The problem at this site is to bury a stretch of greasy helical surface while accommodating the charged side chains around it. The target is the manganese transport regulator from Actinomycetota, possibly a single domain of it, and the binder is a 93-residue helical minibinder. All structures and outcomes here come from computational prediction, with no experimental check.

Target sequence: MSKSQAIEDYAKAVYVLSADREGLVPTGEVAARLGVTPATATAMLQKLAELGFAEYVPYKGVALTPAGERVALEVIRHHRLIEAFLAEALGMPHDRVHAEAEVLEHYISEDLEALIAAKLGEPSHDPHGNPIPGPDLLPPTTPPGATA

Starting binder: SRARASALSALRAEMLERLRRMAERGRLSDSDYRLLRALFNAIFKILEAEEDDDDDDDDDDERRRRRARLLYLLYSLFRYFARDGDRERRRRA

Predicted complex (target, then binder):
């Protein structure tokens, strides 16, 4: 698994775990979601912080920066477009399209993204009813602190 | 390995050529051809990345399963675009 793919997986995990909480995401929850040890998660979250994608606070947790949120939203957009495409085209069950989307989401070029979106008629939501981030990469709900 | 890398390259060339022929024969729209070609290239990029990280031995079962799933996905996408072309013709008839 490439370093770039790991960065994207971690940014997505922090984003999703942030959705229904205030404050930092505990490292243990990131580790559990990604199926890695807490030590592995800590090292990678520190890497995200070094790259400017996250703010990591030892013993407290992590939050994405605006740059990290854009990374996460782009991956989520790829994920949901792929899920919608595989479900509509191949008739895949929901739980199987997710596994395929998890792999493919890291390899979607801007051109491929546009072709998929056009083929689907520029969908605003995937078959599960989840909103698909637009090409402007704004969240379906405004992130906390967007006006601060 | 070199043998797997060579087989993978040959498969990619064969599948892309087959897509090109479908498009030339009007069985695949220009936009569908571009979409499927880009999807195939993305999937082959994944398969090639696993070849570069191929370190031998451990987790061979999981690697084999993932490889089989990706190849099945290529096949499924190919069938979808063939069926989609047929569906388009039926809707207009």
């Amino acid at each position: 698994m490439s370093k770039s793919q790991a960065i994207e997986d971690y940014a997505k995990a922090v984003y999703v775990l942030s959705a229904d909480r205030e404050g930092l995401v505990p490292t243990g929850e990131v580790a559990a979601r990604l199926g890695v040890t807490p030590a592995t998660a800590t090292a990678m979250l520190q890497k995200l912080a070094e790259l400017g994608f996250a703010e990591y606070v030892p013993y407290k947790g992590v939050a994405l920066t605006p740059a990290g949120e854009r990374v996460a939203l782009e991956v989520i957009r790829h994920h949901r477009l792929i899920e919608a495409f595989l479900a509509e085209a191949l008739g895949m069950p929901h739980d199987r399209v997710h596994a395929e989307a998890e792999v493919l989401e890291h390899y979607i070029s801007e051109d491929l993204e546009a072709l998929i979106a056009a083929k689907l008629g520029e969908p605003s939501h995937d078959p599960h009813g989840n909103p698909i981030p637009g090409p402007d990469l704004l969240p379906p709900t405004t992130p906390p602190g967007a006006t601060a | 390995s070199r043998a797997r890398a060579s087989a993978l390259s040959a498969l990619r060339a064969e599948m892309l050529e087959r897509l090109r022929r479908m498009a030339e024969r009007g069985r695949l729209s220009d936009s569908d051809y571009r979409l499927l070609r880009a999807l195939f290239n993305a999937i082959f990029k994944i398969l090639e990345a696993e070849e570069d990280d191929d370190d031998d031995d451990d987790d061979d079962d999981e690697r084999r399963r993932r490889r089989a799933r990706l190849l099945y996905l290529l096949y499924s996408l190919f069938r979808y675009f063939a069926r989609d072309g047929d569906r388009e013709r039926r809707r207009r008839a």

Binder helices 2 and 3 cover target F85, L90, V103, L104, Y107, L112, L115 and I116, with salt bridges to target E100 and K119. Mutations are always in the binder, and each mutant is compared with the parent, the best design up to that point.

## Mutant 1

With I46->N and L73->Y, predicted binding is much weaker. In the parent, I46 on helix 2 rests against target V103 and Y107, and L73 on helix 3 against target L104. The mutant cannot be placed reliably. A polar amide and a bulky phenol may fit this hydrophobic patch poorly, but their effects cannot be separated.

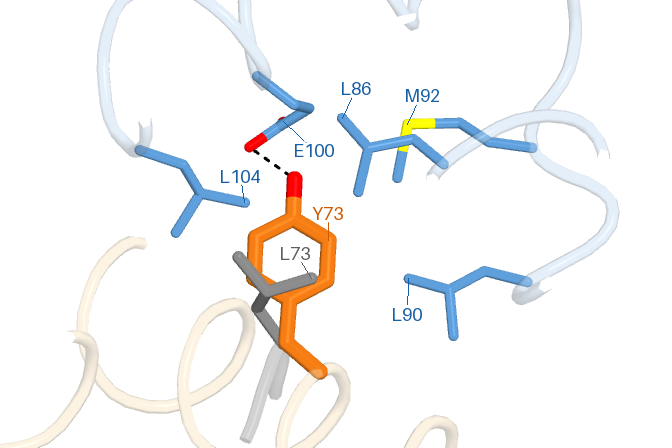
L73->Y near target L86, L90, M92 and L104, with the old side chain gray, the new one orange and target residues blue. Throughout, dashed lines are the polar contacts of just the one model drawn; some don't hold up in repeat predictions, and the text doesn't count them.

## Mutant 2

I46->L with R69->I comes out far behind in the prediction. L46 keeps target Y107 but loses V103. On helix 3, I69 touches target E100 and V103 but cannot form arginine's salt bridge to E100, a plausible cost. Binder K45 and F81 also lose their contacts, while Y72 gains one with target R96.

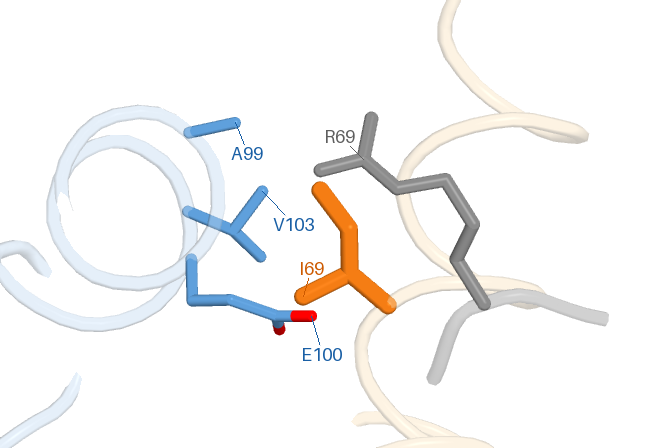
R69->I beside target A99, E100 and V103.

## Mutant 3

S31->W and A38->W are strongly disfavored by the calculation. On helix 2 of the parent, S31 grazes target L115 and A38 meets target L112. No dependable binding mode emerges for the mutant, perhaps because one or both indole rings are too large for the space.

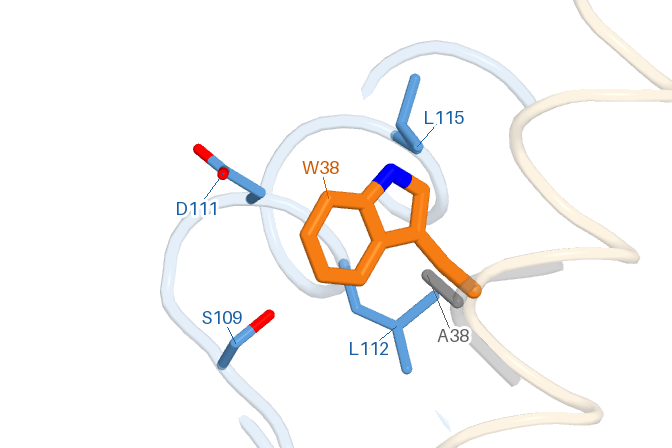
A38->W with target S109, D111, L112 and L115.

## Mutant 4

The combination S31->R, R34->Y and L35->F ranks far lower. All three face target L115 in the parent, where L35 also reaches target F85, I116 and K119. The mutant's placement is uncertain. A rigid ring could crowd the enclosed position 35, although the other mutations may contribute.

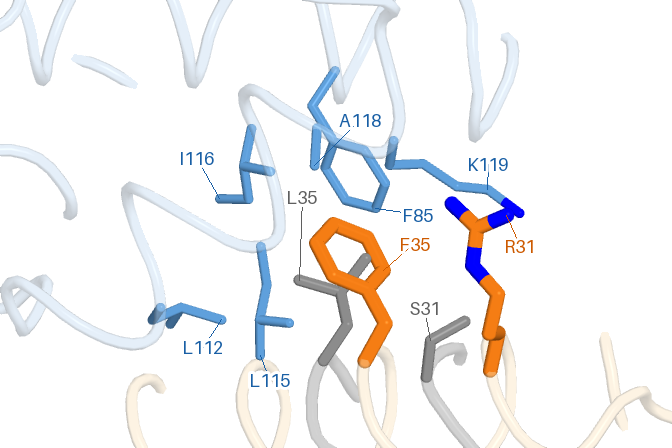
L35->F and S31->R near target F85, L115, I116 and K119.

## Mutant 5

For L35->I with I46->R, the predicted effect is strongly negative. I35 retains all four of leucine's partners, R46 keeps target Y107 but loses V103, and binder F81 leaves target F85. Charge beside a hydrophobic patch, or isoleucine's different branching, may be responsible; the contacts alone hardly explain so large a drop.

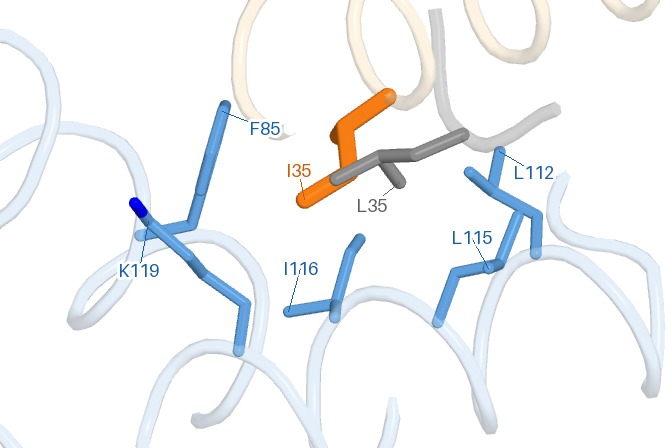
L35->I among target F85, L112, L115, I116 and K119.

## Mutant 6

D32->E and Y80->H leave predicted binding about the same. The longer acid on helix 2 preserves the salt bridge to target K119. On helix 3, H80 lies against target A89 and L90 as tyrosine does, and adds a hydrogen bond to the A89 backbone. Charge and ring character are conserved, which may explain the tolerance. Neither mutation is kept.

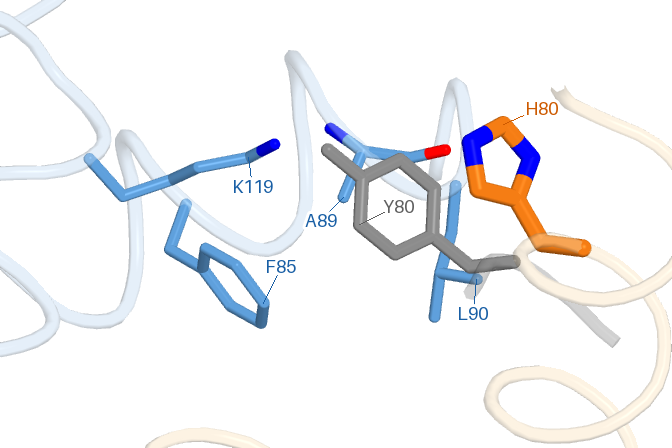
Y80->H beside target F85, A89, L90 and K119.

## Mutant 7

L39->N, A42->Y and F81->Q together rank much lower. In the parent, L39 and F81 converge on target F85 from helices 2 and 3, L39 also meets target L112, and A42 brushes target Y107 and L112. The mutant has no trustworthy placement. Two amides probably cover this oily surface poorly, and tyrosine may be too big for position 42.

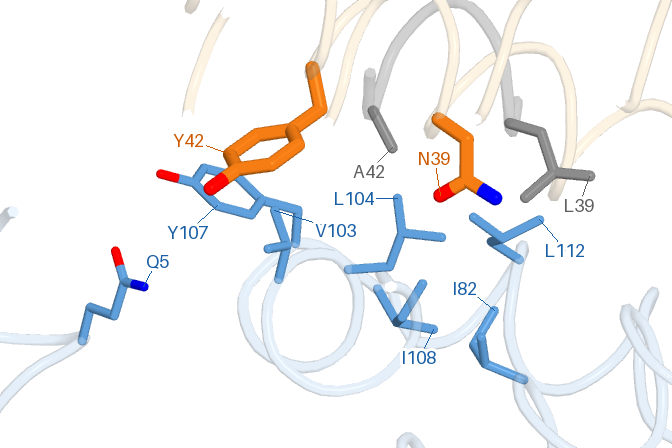
L39->N and A42->Y, overlaid on the parent's pose, near target V103, L104, Y107 and L112.

## Mutant 8

With G26->E, A49->D and Y75->R, predicted binding is stronger. A49 on helix 2 only skims target Y107, whereas D49 lies against it and forms a hydrogen bond, a natural pairing of carboxylate and phenol. Binder Y80 loses target L90. Positions 26 (helix 1) and 75 (helix 3) make no lasting target contact before or after. D49 is the most visible explanation, though indirect effects from the other two are possible. This mutant becomes the parent.

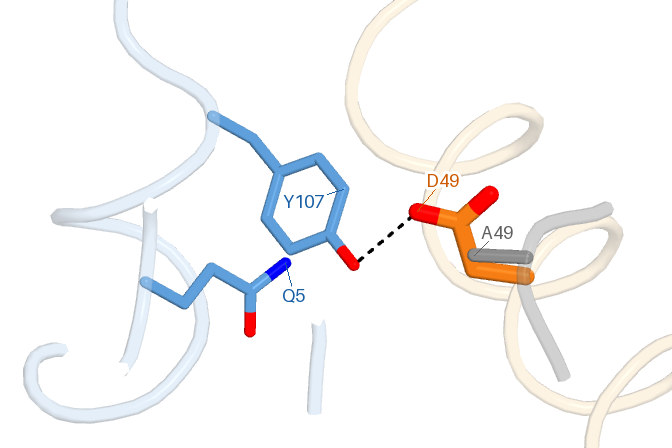
A49->D next to target Q5 and Y107.

## Mutant 9

R34->N plus Y80->L falls far behind in the prediction. N34 still touches target L115. Y80 spans target F85, A89 and K119, but L80 reaches only target L90. Binder S76 and F81 lose their contacts, and the bridge from D84 to target K119 disappears. Removing the ring may unsettle this end of helix 3, though N34 cannot be excluded as a cause.

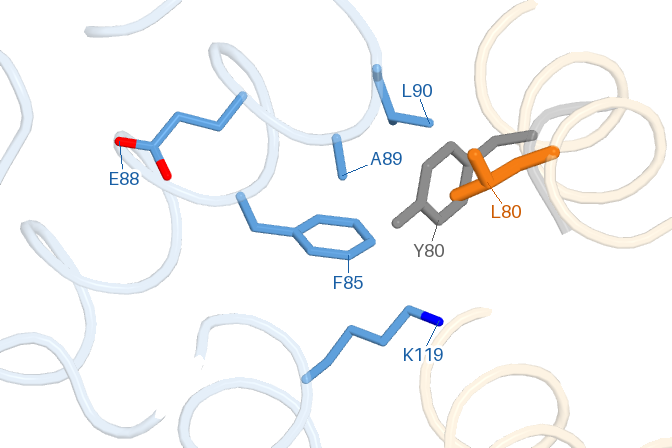
Y80->L with target F85, A89, L90 and K119.

## Mutant 10

R27->G and E50->I have essentially no predicted effect. Neither the loop position 27 nor position 50 on helix 2 engages the target steadily in either design, which fits the outcome. Binder Y80 regains target L90, but the parent stays.

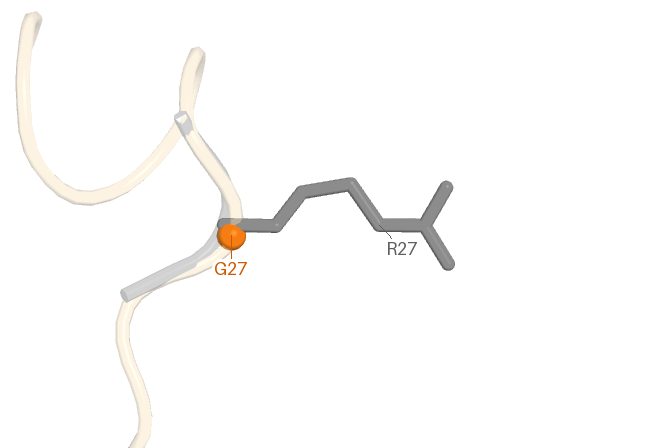
R27->G, with no target residue close enough to show.

## Mutant 11

A38->L with D84->E is favored by the calculation. L38 keeps alanine's contact with target L112 and extends to D111. On helix 3, E84 retains the salt bridge to target K119 and also lies along that side chain. Binder R34 gains a bridge to target D111, and Y80 picks up target L90 as S76 loses it. Both longer side chains plausibly fill space at the interface, though neither is tested alone. Both carry forward into the new parent.

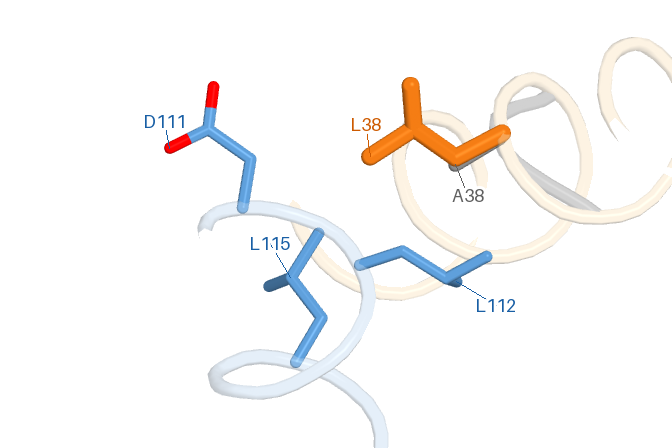
A38->L beside target D111, L112 and L115.

## Mutant 12

The prediction is about level for D56->P with R65->G. Position 56 is in a loop and 65 in helix 3, and neither holds a target contact before or after, so there is little interface chemistry to alter. The parent is retained.

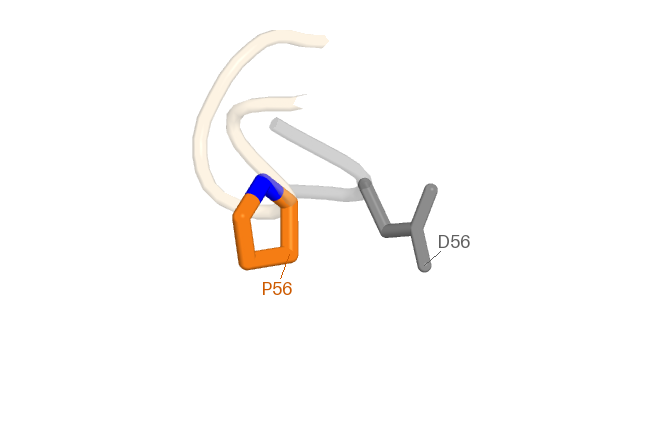
D56->P, with no target residue near enough to draw.

## Mutant 13

R34->K, L39->K and Y72->F make predicted binding much weaker. In the parent, R34 bridges to target D111 and touches L115, L39 covers target F85 and L112, and Y72 only grazes target R96. The mutant's position cannot be resolved. The other two mutations are conservative, so suspicion falls on K39, which would put a charge against hydrophobic side chains.

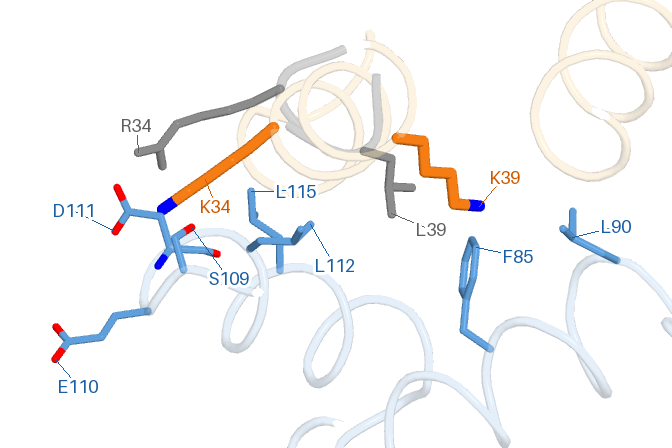
R34->K and L39->K, superposed on the parent's pose, near target F85, D111, L112 and L115.

## Mutant 14

For L35->R, L70->E and E84->N, the ranking is far lower. The parent's L35 nestles against target L115, I116 and K119, E84 pairs with that lysine, and L70 on helix 3 just reaches target E100. No reliable complex is predicted. The mutations remove a salt-bridge partner and could place like charges beside both K119 and E100; any of these might be costly.

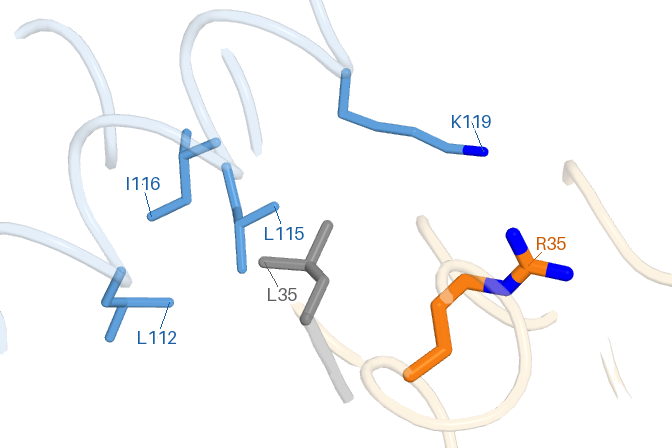
L35->R, overlaid on the parent's pose, among target L112, L115, I116 and K119.

## Mutant 15

R34->K with L70->F ranks about level with the parent. Lysine reproduces arginine's bridge to target D111 and its contact with L115, while F70 gives up a marginal contact with target E100. Binder Y72 gains target R96, L35 loses target I116, and L77 and F81 lose target F85. The tolerance of K34 strengthens the case against K39 in mutant 13. The parent is unchanged.

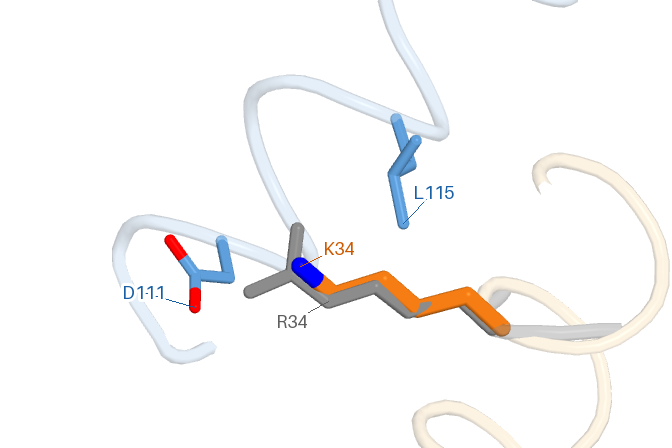
R34->K next to target D111 and L115.

## Mutant 16

D32->E and L35->F come out far behind in the prediction. In the parent, D32 pairs with target K119 and L35 sits against target L115, I116 and K119; the mutant has no credible placement. Because E32 is tolerated in mutant 6, albeit in an earlier parent, F35 is the likelier cause, perhaps through crowding.

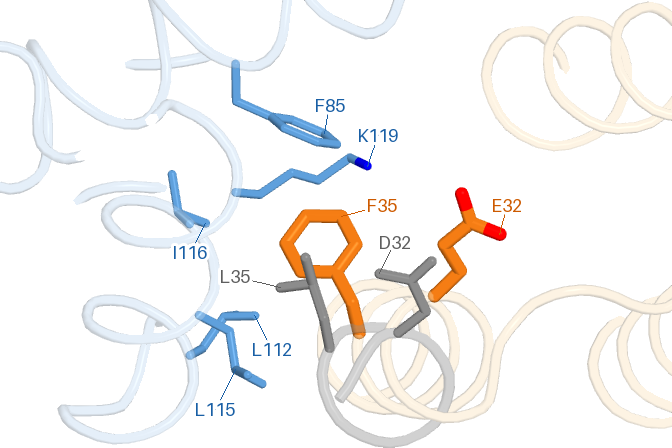
L35->F and D32->E near target F85, L115, I116 and K119.

## Mutant 17

With I46->A, L73->I and S76->M, predicted binding hardly changes. A46 keeps target Y107 but gives up V103 and L104. Positions 73 and 76, only lightly engaged in the parent, make firmer contacts: I73 with target M92 and E100, and M76 with target L90 and M92. Binder A42 gains target Y107 and F81 loses target F85. The new contacts may offset the smaller residue at 46, so isoleucine there is not indispensable. None of these mutations is kept.

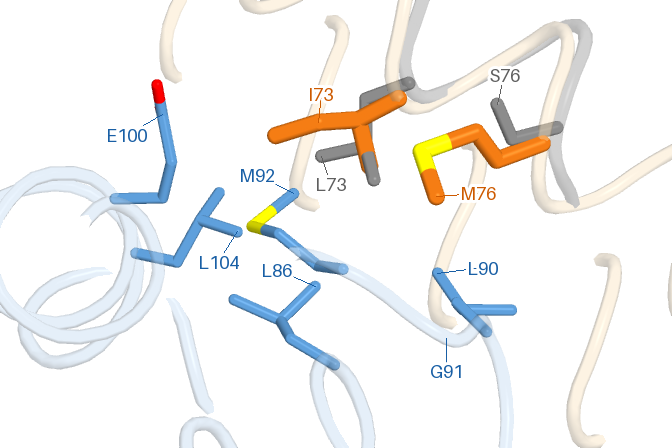
L73->I and S76->M beside target L90, M92, E100 and L104.

## Mutant 18

A10->R with R34->A is about neutral in the calculation. Position 10 on helix 1 has no sustained target contact either way. A34 loses the bridge to target D111 and only skims L115, suggesting that this bridge adds little and pointing further toward Y80->L as the problem in mutant 9. The parent stands.

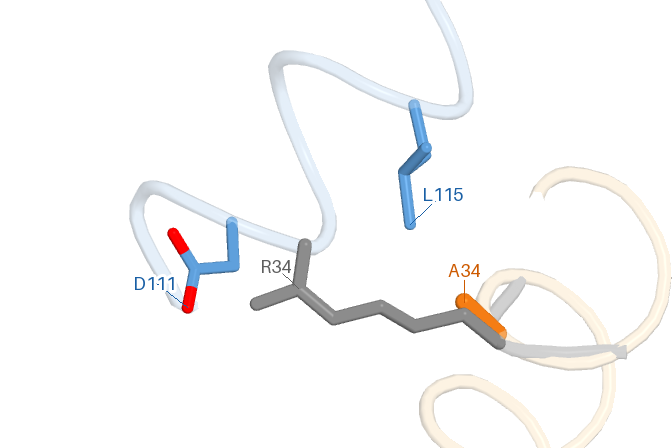
R34->A with target D111 and L115.

## The resulting design

The best design overall is mutant 11, carrying G26->E, A38->L, A49->D, Y75->R and D84->E. It ranks far higher than the starting binder, and its interface is predicted with confidence.

Final binder: SRARASALSALRAEMLERLRRMAERERLSDSDYRLLRLLFNAIFKILEDEEDDDDDDDDDDERRRRRARLLYLLRSLFRYFAREGDRERRRRA

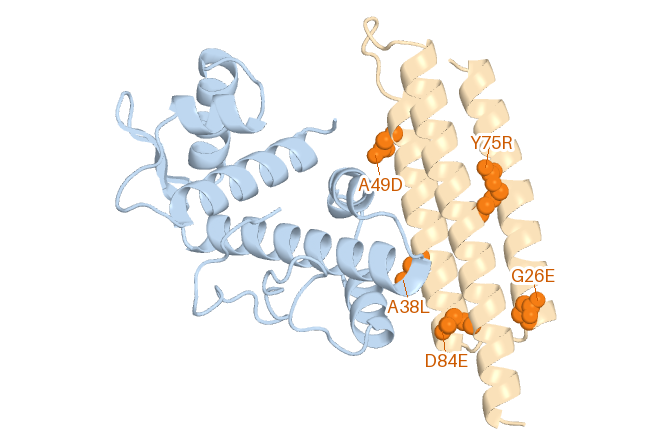
The final complex, with the target pale blue, the binder pale orange and side chains that differ from the start as orange spheres.

## What the predictions favor

Every mutant combines mutations, so preferences at single positions are inferences. The predictions favor a hydrophobic center, with binder L35, L38 and L39 against target L112, L115, I116 and F85, and binder L77 and F81 completing the cover of F85. A ring at binder position 80, tyrosine or histidine, suits target A89 and L90. At position 46, isoleucine spans target V103, L104 and Y107; alanine is tolerated alongside I73 and M76, while asparagine, leucine and arginine appear only in mutants with large predicted losses.

Around this center, the calculation favors acids at binder positions 32 and 84 for target K119, aspartate at 49 for target Y107, and arginine at 69 for target E100. Position 34 accepts lysine or alanine. The changes to avoid, as far as these predictions show, are replacing L35, even with another hydrophobic residue, putting a polar or charged side chain at 39, and forcing large rings into the helix 2 face at 31, 38 or 42.